# Fitting a helical minibinder to a SKP1-like protein

A phenylalanine stands on one helix of the target, with three side chains of the starting binder gathered against it. The target is a SKP1-like protein from Pentapetalae, and the binder has 69 residues, mostly in two helices. All structures and effects described here come from computation, and none from experiment.

Target sequence: MSSTRKITLKSSDGETFEVDEAVALESQTIKHMIEDDCADSGIPLPNVTSKILAKVIEYCKKHVDAAAAEEKPNEDELKSWDSEFVKVDQATLFDLILAANYLNIKNLLDLTCQTVADMIKGKTPEEIRKTFNIKNDFSPEEEEEVRRENQWAFE

Starting binder: RAMSREELRELRSLFRRLKRKLKELAIIDADDDGDSDEARERYEELLQEIQELAQQIAKVIEDYKERNQ

Folding the sequences together gives this model.
């Protein structure tokens, strides 16, 4: 009979998440905080927004559940799930890299880094644009931001 | 094991620059002016810049992967 101890995580924007301890232990950073008895009042994660933390928890829970299953999971089924998990826009993918690195979740960091490599290696710039889902339109604010960034070089 | 702070800072900068160049490319593709010499020259310059940024991103990732063998 496994314990169902809950660990409270607090995102950088103030949202709280309650997760099973097994899910939290997928992060070596959080594991060290639990081992240091820093978990009873919630573990603040000042570098991870609630949007990104929710996705990290989803990944960790899926992998914990797969490892705990009585039948050995089909490796291809979990890999297919991972492939769908990283079908996100480029900004979200980068934020997942940052979160996986900060939280020291090696398999998530490996997955997200490989996803970036696959999006760009051996592709033309046109193919890269399609992969990153970049629209043909700028908003007026985005166009002004691009022009302003070029002008900073003149002081 | 993990990426250094310096590697993450570099990766963030490269991603931001790549996204900006891809948006510039999308503007040129949406332009109905046709094939002016100036538009072609800027288009080819953007392709080269995008490819250089992509190679730099790939290198940061490959360095991470190699040390985590």
């Amino acid at each position: 009979m496994s314990s169902t101890r809950k660990i409270t995580l607090k995102s950088s924007d103030g949202e709280t998440f309650e997760v099973d301890e097994a899910v939290a232990l997928e992060s070596q950073t959080i594991k060290h905080m639990i081992e240091d008895d820093c978990a009873d009042s919630g573990i603040p994660l000042p570098n991870v927004t609630s949007k990104i933390l929710a996705k990290v928890i989803e990944y960790c829970k899926k992998h914990v559940d797969a490892a705990a299953a009585e039948e050995k999971p089909n490796e291809d089924e979990l890999k297919s799930w991972d492939s769908e998990f990283v079908k996100v826009d480029q900004a979200t993918l980068f934020d997942l890299i940052l979160a996986a690195n900060y939280l020291n979740i090696k398999n998530l960091l490996d997955l997200t880094c490989q996803t970036v490599a696959d999006m760009i290696k051996g592709k033309t710039p046109e193919e890269i644009r399609k992969t990153f889902n970049i629209k043909n339109d700028f908003s007026p604010e985005e166009e002004e931001e691009v022009r302003r960034e070029n002008q900073w070089a003149f002081e | 094991r993990a990426m250094s702070r310096e590697e993450l800072r570099e990766l963030r900068s490269l991603f931001r620059r790549l996204k900006r160049k891809l948006k510039e490319l999308a503007i040129i593709d949406a332009d109905d002016d046709g094939d002016s010499d100036e538009a072609r020259e800027r288009y080819e310059e953007l392709l080269q810049e995008i490819q250089e940024l992509a190679q730099q991103i790939a290198k940061v990732i490959e360095d991470y992967k190699e040390r985590n063998q």

That phenylalanine is target F94. The binder's first helix runs past it toward target F132 and F138, while the second lies along target P125, I120 and C113. Each variant is built from, and compared with, the best design so far, called the incumbent. Replacements are always in the binder.

## L to Y at position 11, L to W at position 47

With both replacements, computed binding goes down. Binder L11 rests against target F94 and I97, and binder L47 against target P125, but the variant cannot be placed reliably. The larger rings may crowd the interface, though neither is tested alone.

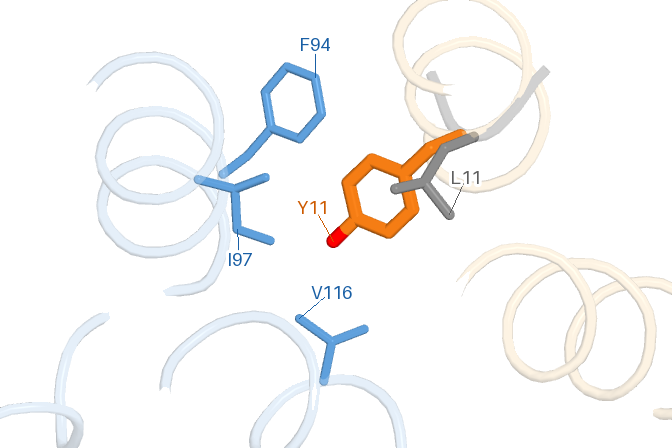
L to Y at position 11 beside target F94, I97 and V116, with the old side chain gray, the new one orange and target residues blue. Only one of the repeated predictions is pictured each time, with dashes for its possible hydrogen bonds; only those that persist from model to model count as bonds in the text.

## L to V at position 47

Computed binding stays about level, so the incumbent remains. Valine still reaches target P125, suggesting that a smaller side chain suffices for this contact. Elsewhere, a hydrogen bond to target E126 and a salt bridge to target K121 disappear, while binder I27 gains contact with target R147.

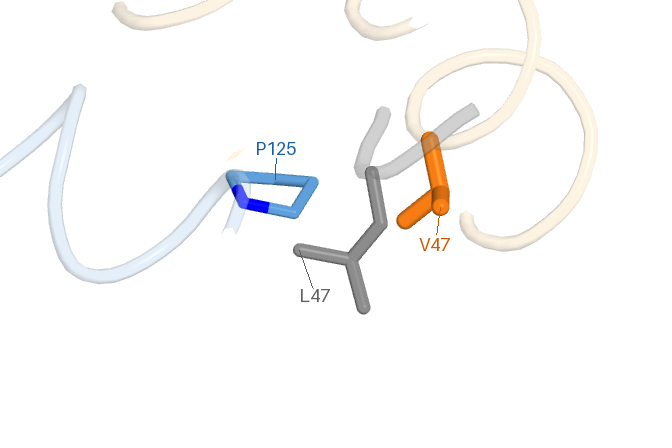
L to V at position 47, next to target P125.

## Y to K at position 64

This single replacement sends computed binding sharply down. Binder Y64 lies against target L109 and C113 and hydrogen-bonds to target D110; with lysine, no dependable pose emerges. Lysine could in principle pair with the aspartate, but it probably cannot replace the ring's broad nonpolar face.

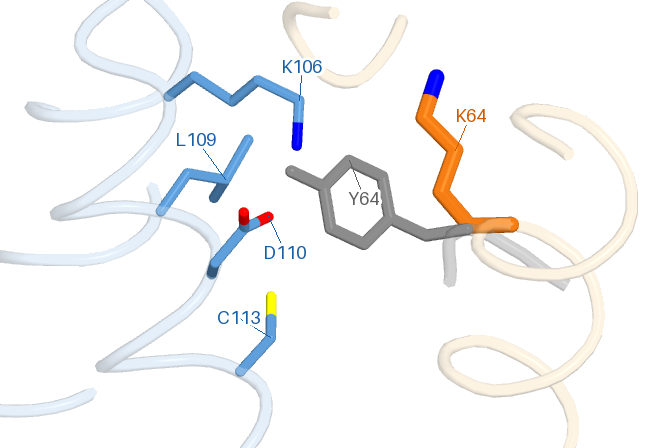
Y to K at position 64, laid onto the earlier design's pose, with target K106, L109, D110 and C113.

## A to G at position 2, L to K at 8, F to H at 15, L to D at 22

Computed binding goes down for this variant, and the pose shifts. Binder L22 nestles among target I128, R129, F132 and I134, whereas aspartate forms a salt bridge with R129 and keeps only I134 of the nonpolar partners. Binder H15 gains a hydrogen bond to target Q90 but gives up V116. Binder K8 retains target L98 without N101, and position 2 changes little. The new polar bonds apparently do not repay the lost packing.

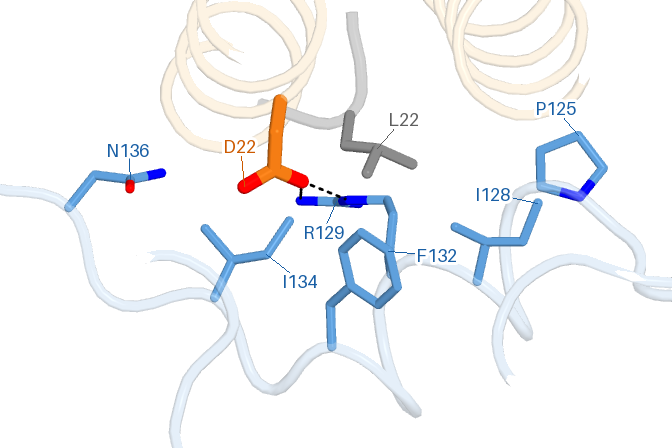
L to D at position 22, with target P125, I128, R129, F132, I134 and N136.

## K to M at position 65

Computed binding goes up, and the variant becomes the incumbent. The lysine's hydrogen bond to target Q114 is gone, and methionine only brushes target D110, C113 and Q114, so local contacts do not explain the gain. Farther away, binder D31 and R42 now meet target F154 and W152, which may contribute.

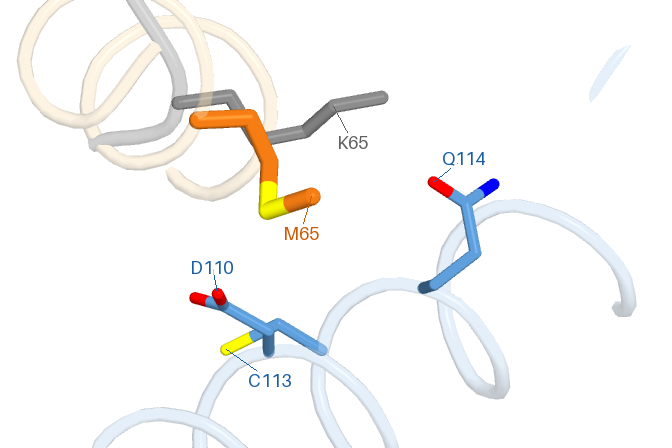
K to M at position 65, near target D110, C113 and Q114.

## I to F at position 27, L to R at position 47

Together these make computed binding go up, and both are carried forward. Binder F27 keeps the isoleucine's contacts with target F138, V146 and R147 and adds N136. Binder R47 still lies on target P125 and now forms a salt bridge with E126. Arginine suits such a spot, with a nonpolar stem for the proline and a charged tip for the glutamate. Either replacement, or both, could account for the gain.

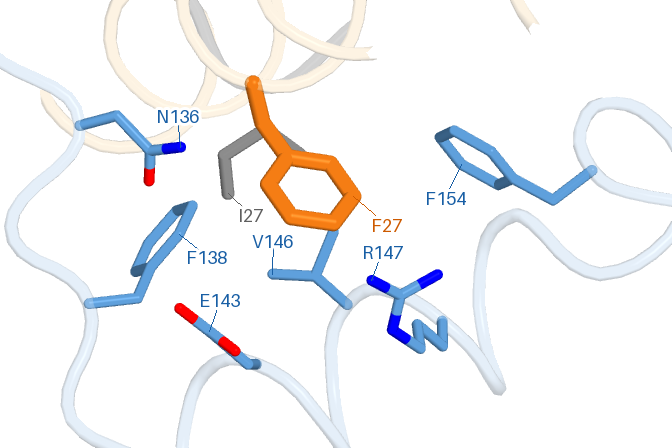
I to F at position 27, among target N136, F138, E143, V146, R147 and F154.

## D to N at position 33

Computed binding hardly moves, and the incumbent stands. Binder D33, in the loop between the helices, has no lasting target contact here, and asparagine merely grazes target A153. Its charge seems to matter little.

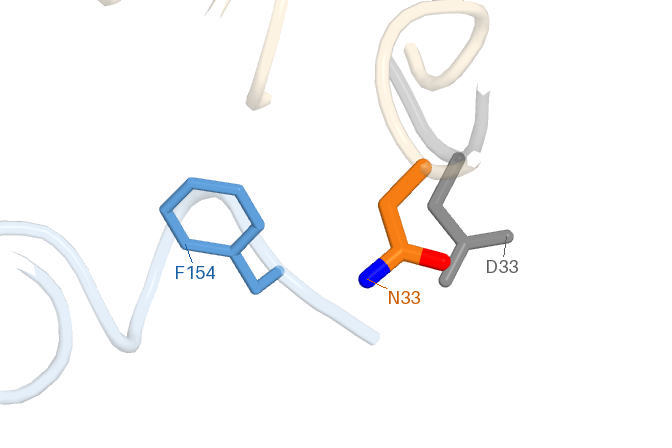
D to N at position 33, with target F154.

## L to D at position 11

Down goes computed binding, by a wide margin. Leucine sits firmly against target F94, but aspartate scarcely reaches it, and binder L18 also loses target F132. A short, charged side chain is probably costly here because it sheds water without finding a polar partner.

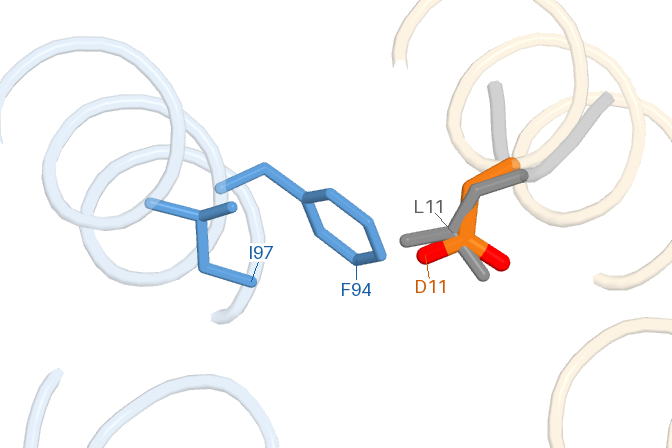
L to D at position 11, beside target F94 and I97.

## L to W at position 8, N to Y at position 68

The pair takes computed binding far down. Binder W8 contacts target I97 and L98, where leucine contacted L98 and N101. Binder Y68 meets target K106, as asparagine did. Meanwhile binder L11 and R12 both lose target F94, and binder F15 loses V116. The bulky tryptophan may lever the first helix away, although the tyrosine cannot be cleared of blame.

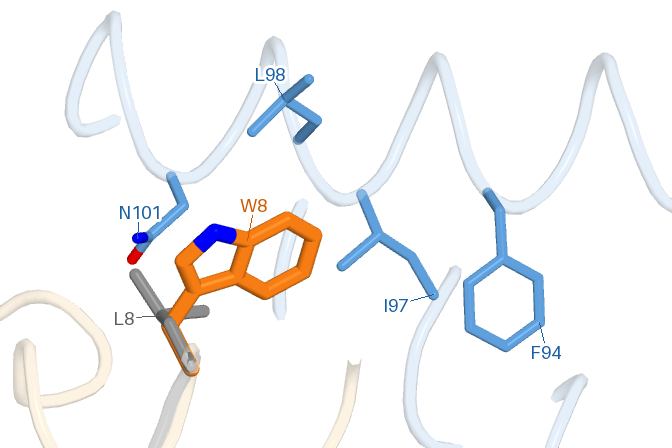
L to W at position 8, with target F94, I97, L98 and N101.

## L to Y at position 11, K to L at 23, M to A at 65, N to D at 68

Computed binding goes down steeply, with no trustworthy pose from which to read new contacts. Leucine cannot make the salt bridge that binder K23 forms with target D137, and binder D68 brings a negative charge to the position beside target K106. Tyrosine at 11 again appears in a variant that cannot be placed, which is suggestive but not proof.

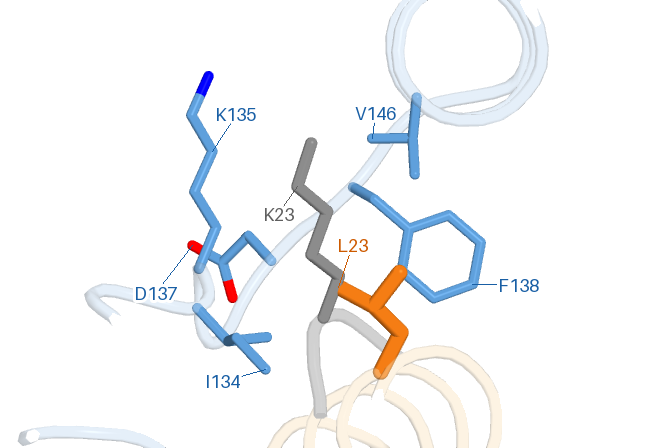
K to L at position 23, with target I134, K135, D137, F138 and V146.

## L to F at position 11, K to R at 23, D to T at 31, A to L at 58

Computed binding goes up, and all four enter the incumbent. Binder F11 contacts target I97 as well as F94. So a ring can fit here, and tyrosine's hydroxyl may have been the earlier difficulty.

Binder R23 keeps the lysine's contacts with target I134, F138 and D137 and adds a salt bridge to E142. Binder L58 settles against target A117, I120 and K121, a surface that alanine hardly reached, while binder T31 remains peripheral. Better filling and charge pairing are plausible causes, but no single replacement can claim the gain.

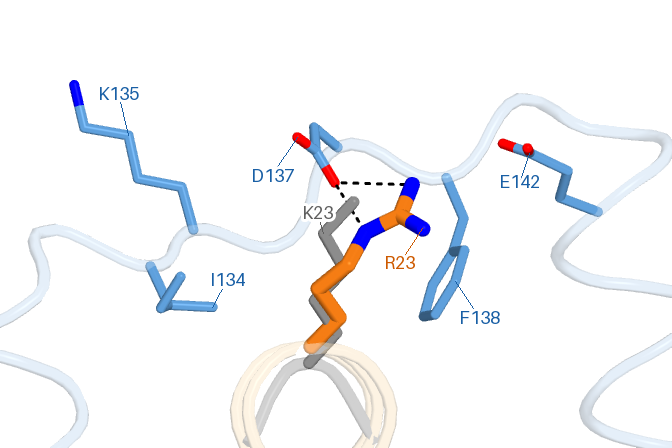
K to R at position 23, with target I134, K135, D137, F138 and E142.

## M to L at position 3

The replacement leaves computed binding essentially unchanged and is not kept. Both residues hydrogen-bond to target N101 through the binder's backbone, which probably explains why the side chain matters little.

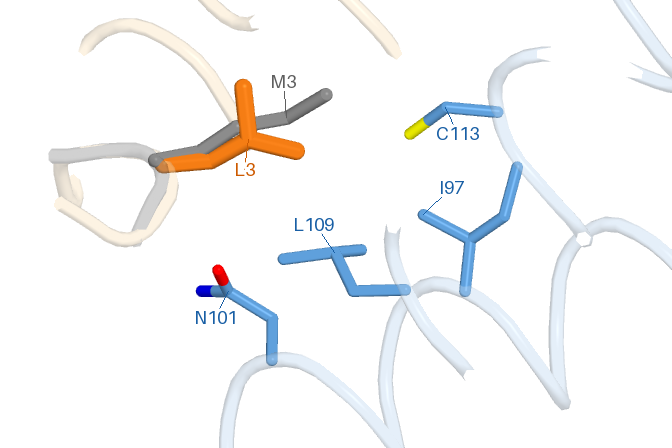
M to L at position 3, with target I97, N101, L109 and C113.

## M to L at position 3, K to M at position 19

Computed binding holds steady, as does the incumbent. Binder L3 keeps the backbone bond to target N101. Binder M19 gives up the lysine's hydrogen bond to target Q90, stays against that residue and adds F132. The polar loss and nonpolar gain may cancel.

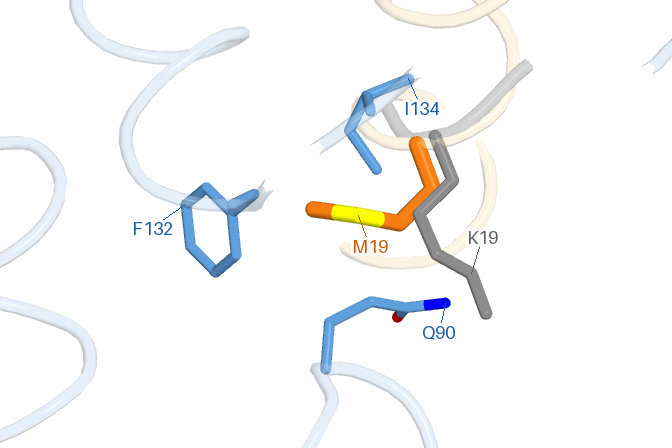
K to M at position 19, near target Q90, F132 and I134.

## F to Y at position 15, D to E at position 29

There is no clear change in computed binding, and neither is kept. Binder Y15 retains target F94 and F132 and hydrogen-bonds to Q90, so a hydroxyl appears tolerable where it has a partner. Binder E29 preserves the salt bridge to target R129 but approaches the like charge of E126, possibly offsetting any benefit.

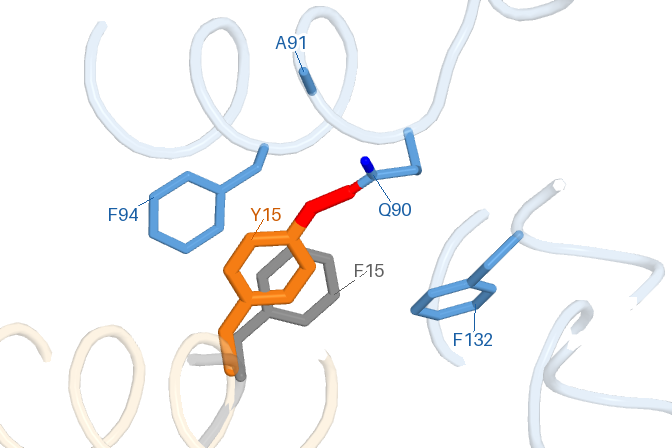
F to Y at position 15, with target Q90, A91, F94 and F132.

## F to L at position 15, R to H at 23, R to G at 42, I to W at 61

This combination drives computed binding a long way down. Binder L15 loses target Q90, and binder H23 has a hydrogen bond to target D137 in place of salt bridges to D137 and E142. Binder G42 forfeits the hydrogen bond to target N150 and most contact with W152; glycine also tends to weaken helices. Binder W61 picks up target D110 and Q114 but leaves the nonpolar V116. Any of these could contribute.

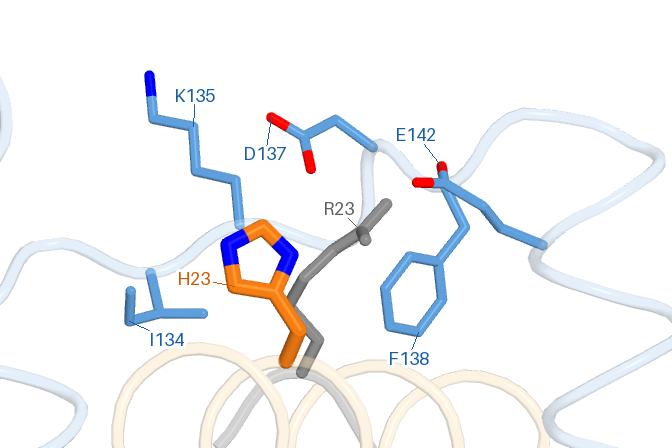
R to H at position 23, with target I134, K135, D137, F138 and E142.

## R to F at position 12, T to V at 31, E to L at 38, E to S at 62

Computed binding comes out about the same, and the incumbent stays. Binder F12 adds target L98 to F94, binder V31 meets target F154, and binder L38 lies against target W152 and A153. Binder S62 drops a faint contact with target K121. However, binder L22, L25 and A26 lose target I128, P125 and K135, respectively, so gains at the edges may be offset in the middle.

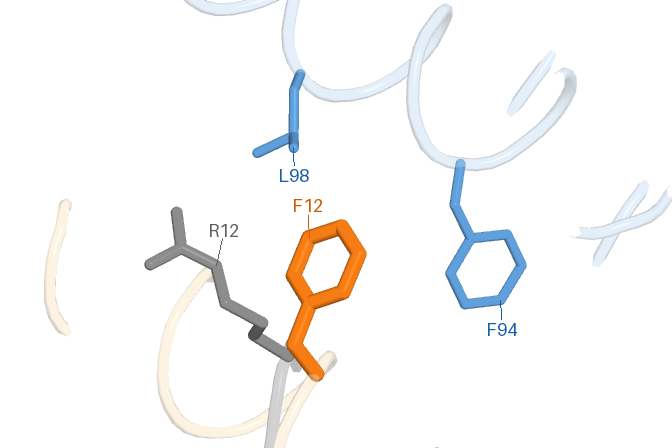
R to F at position 12, beside target F94 and L98.

## What this target wants from a binder

The best design carries F11, R23, F27, T31, R47, L58 and M65. Its computed binding is far above that of the starting binder, and its interface is predicted with confidence.

Final binder: RAMSREELREFRSLFRRLKRKLRELAFIDATDDGDSDEARERYEELRQEIQELAQQILKVIEDYMERNQ

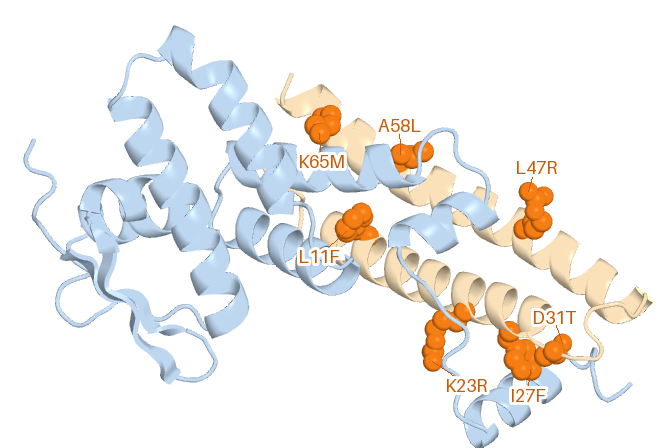
The final complex, with the target pale blue, the binder pale orange and side chains that differ from the start as orange spheres.

Along the first helix, the predictions favor a nonpolar face: leucine or phenylalanine at binder position 11 and an aromatic ring at 15 against target F94, leucine at 22 against target I128 and I134, and phenylalanine at 27 against target F138 and V146. On the second helix, they favor binder L58 and I61 over target A117 and its neighbors, and methionine at 65. Tyrosine at 64 beside target L109, D110 and C113 has some of the clearest support, since its replacement was tested alone.

The favored charges sit next to opposite ones: binder R23 by target D137 and E142, binder R47 by target E126, and an acidic residue at 29 by target R129. The evidence for these comes from combined replacements.

The predictions argue most directly against aspartate at binder position 11 and lysine at 64. Less certainly, they discourage tyrosine at 11, aspartate at 22, glycine at 42 and tryptophan at 8, 47 or 61. They favor side chains that fit the nonpolar surface without crowding it, with polar groups placed where the target offers a partner.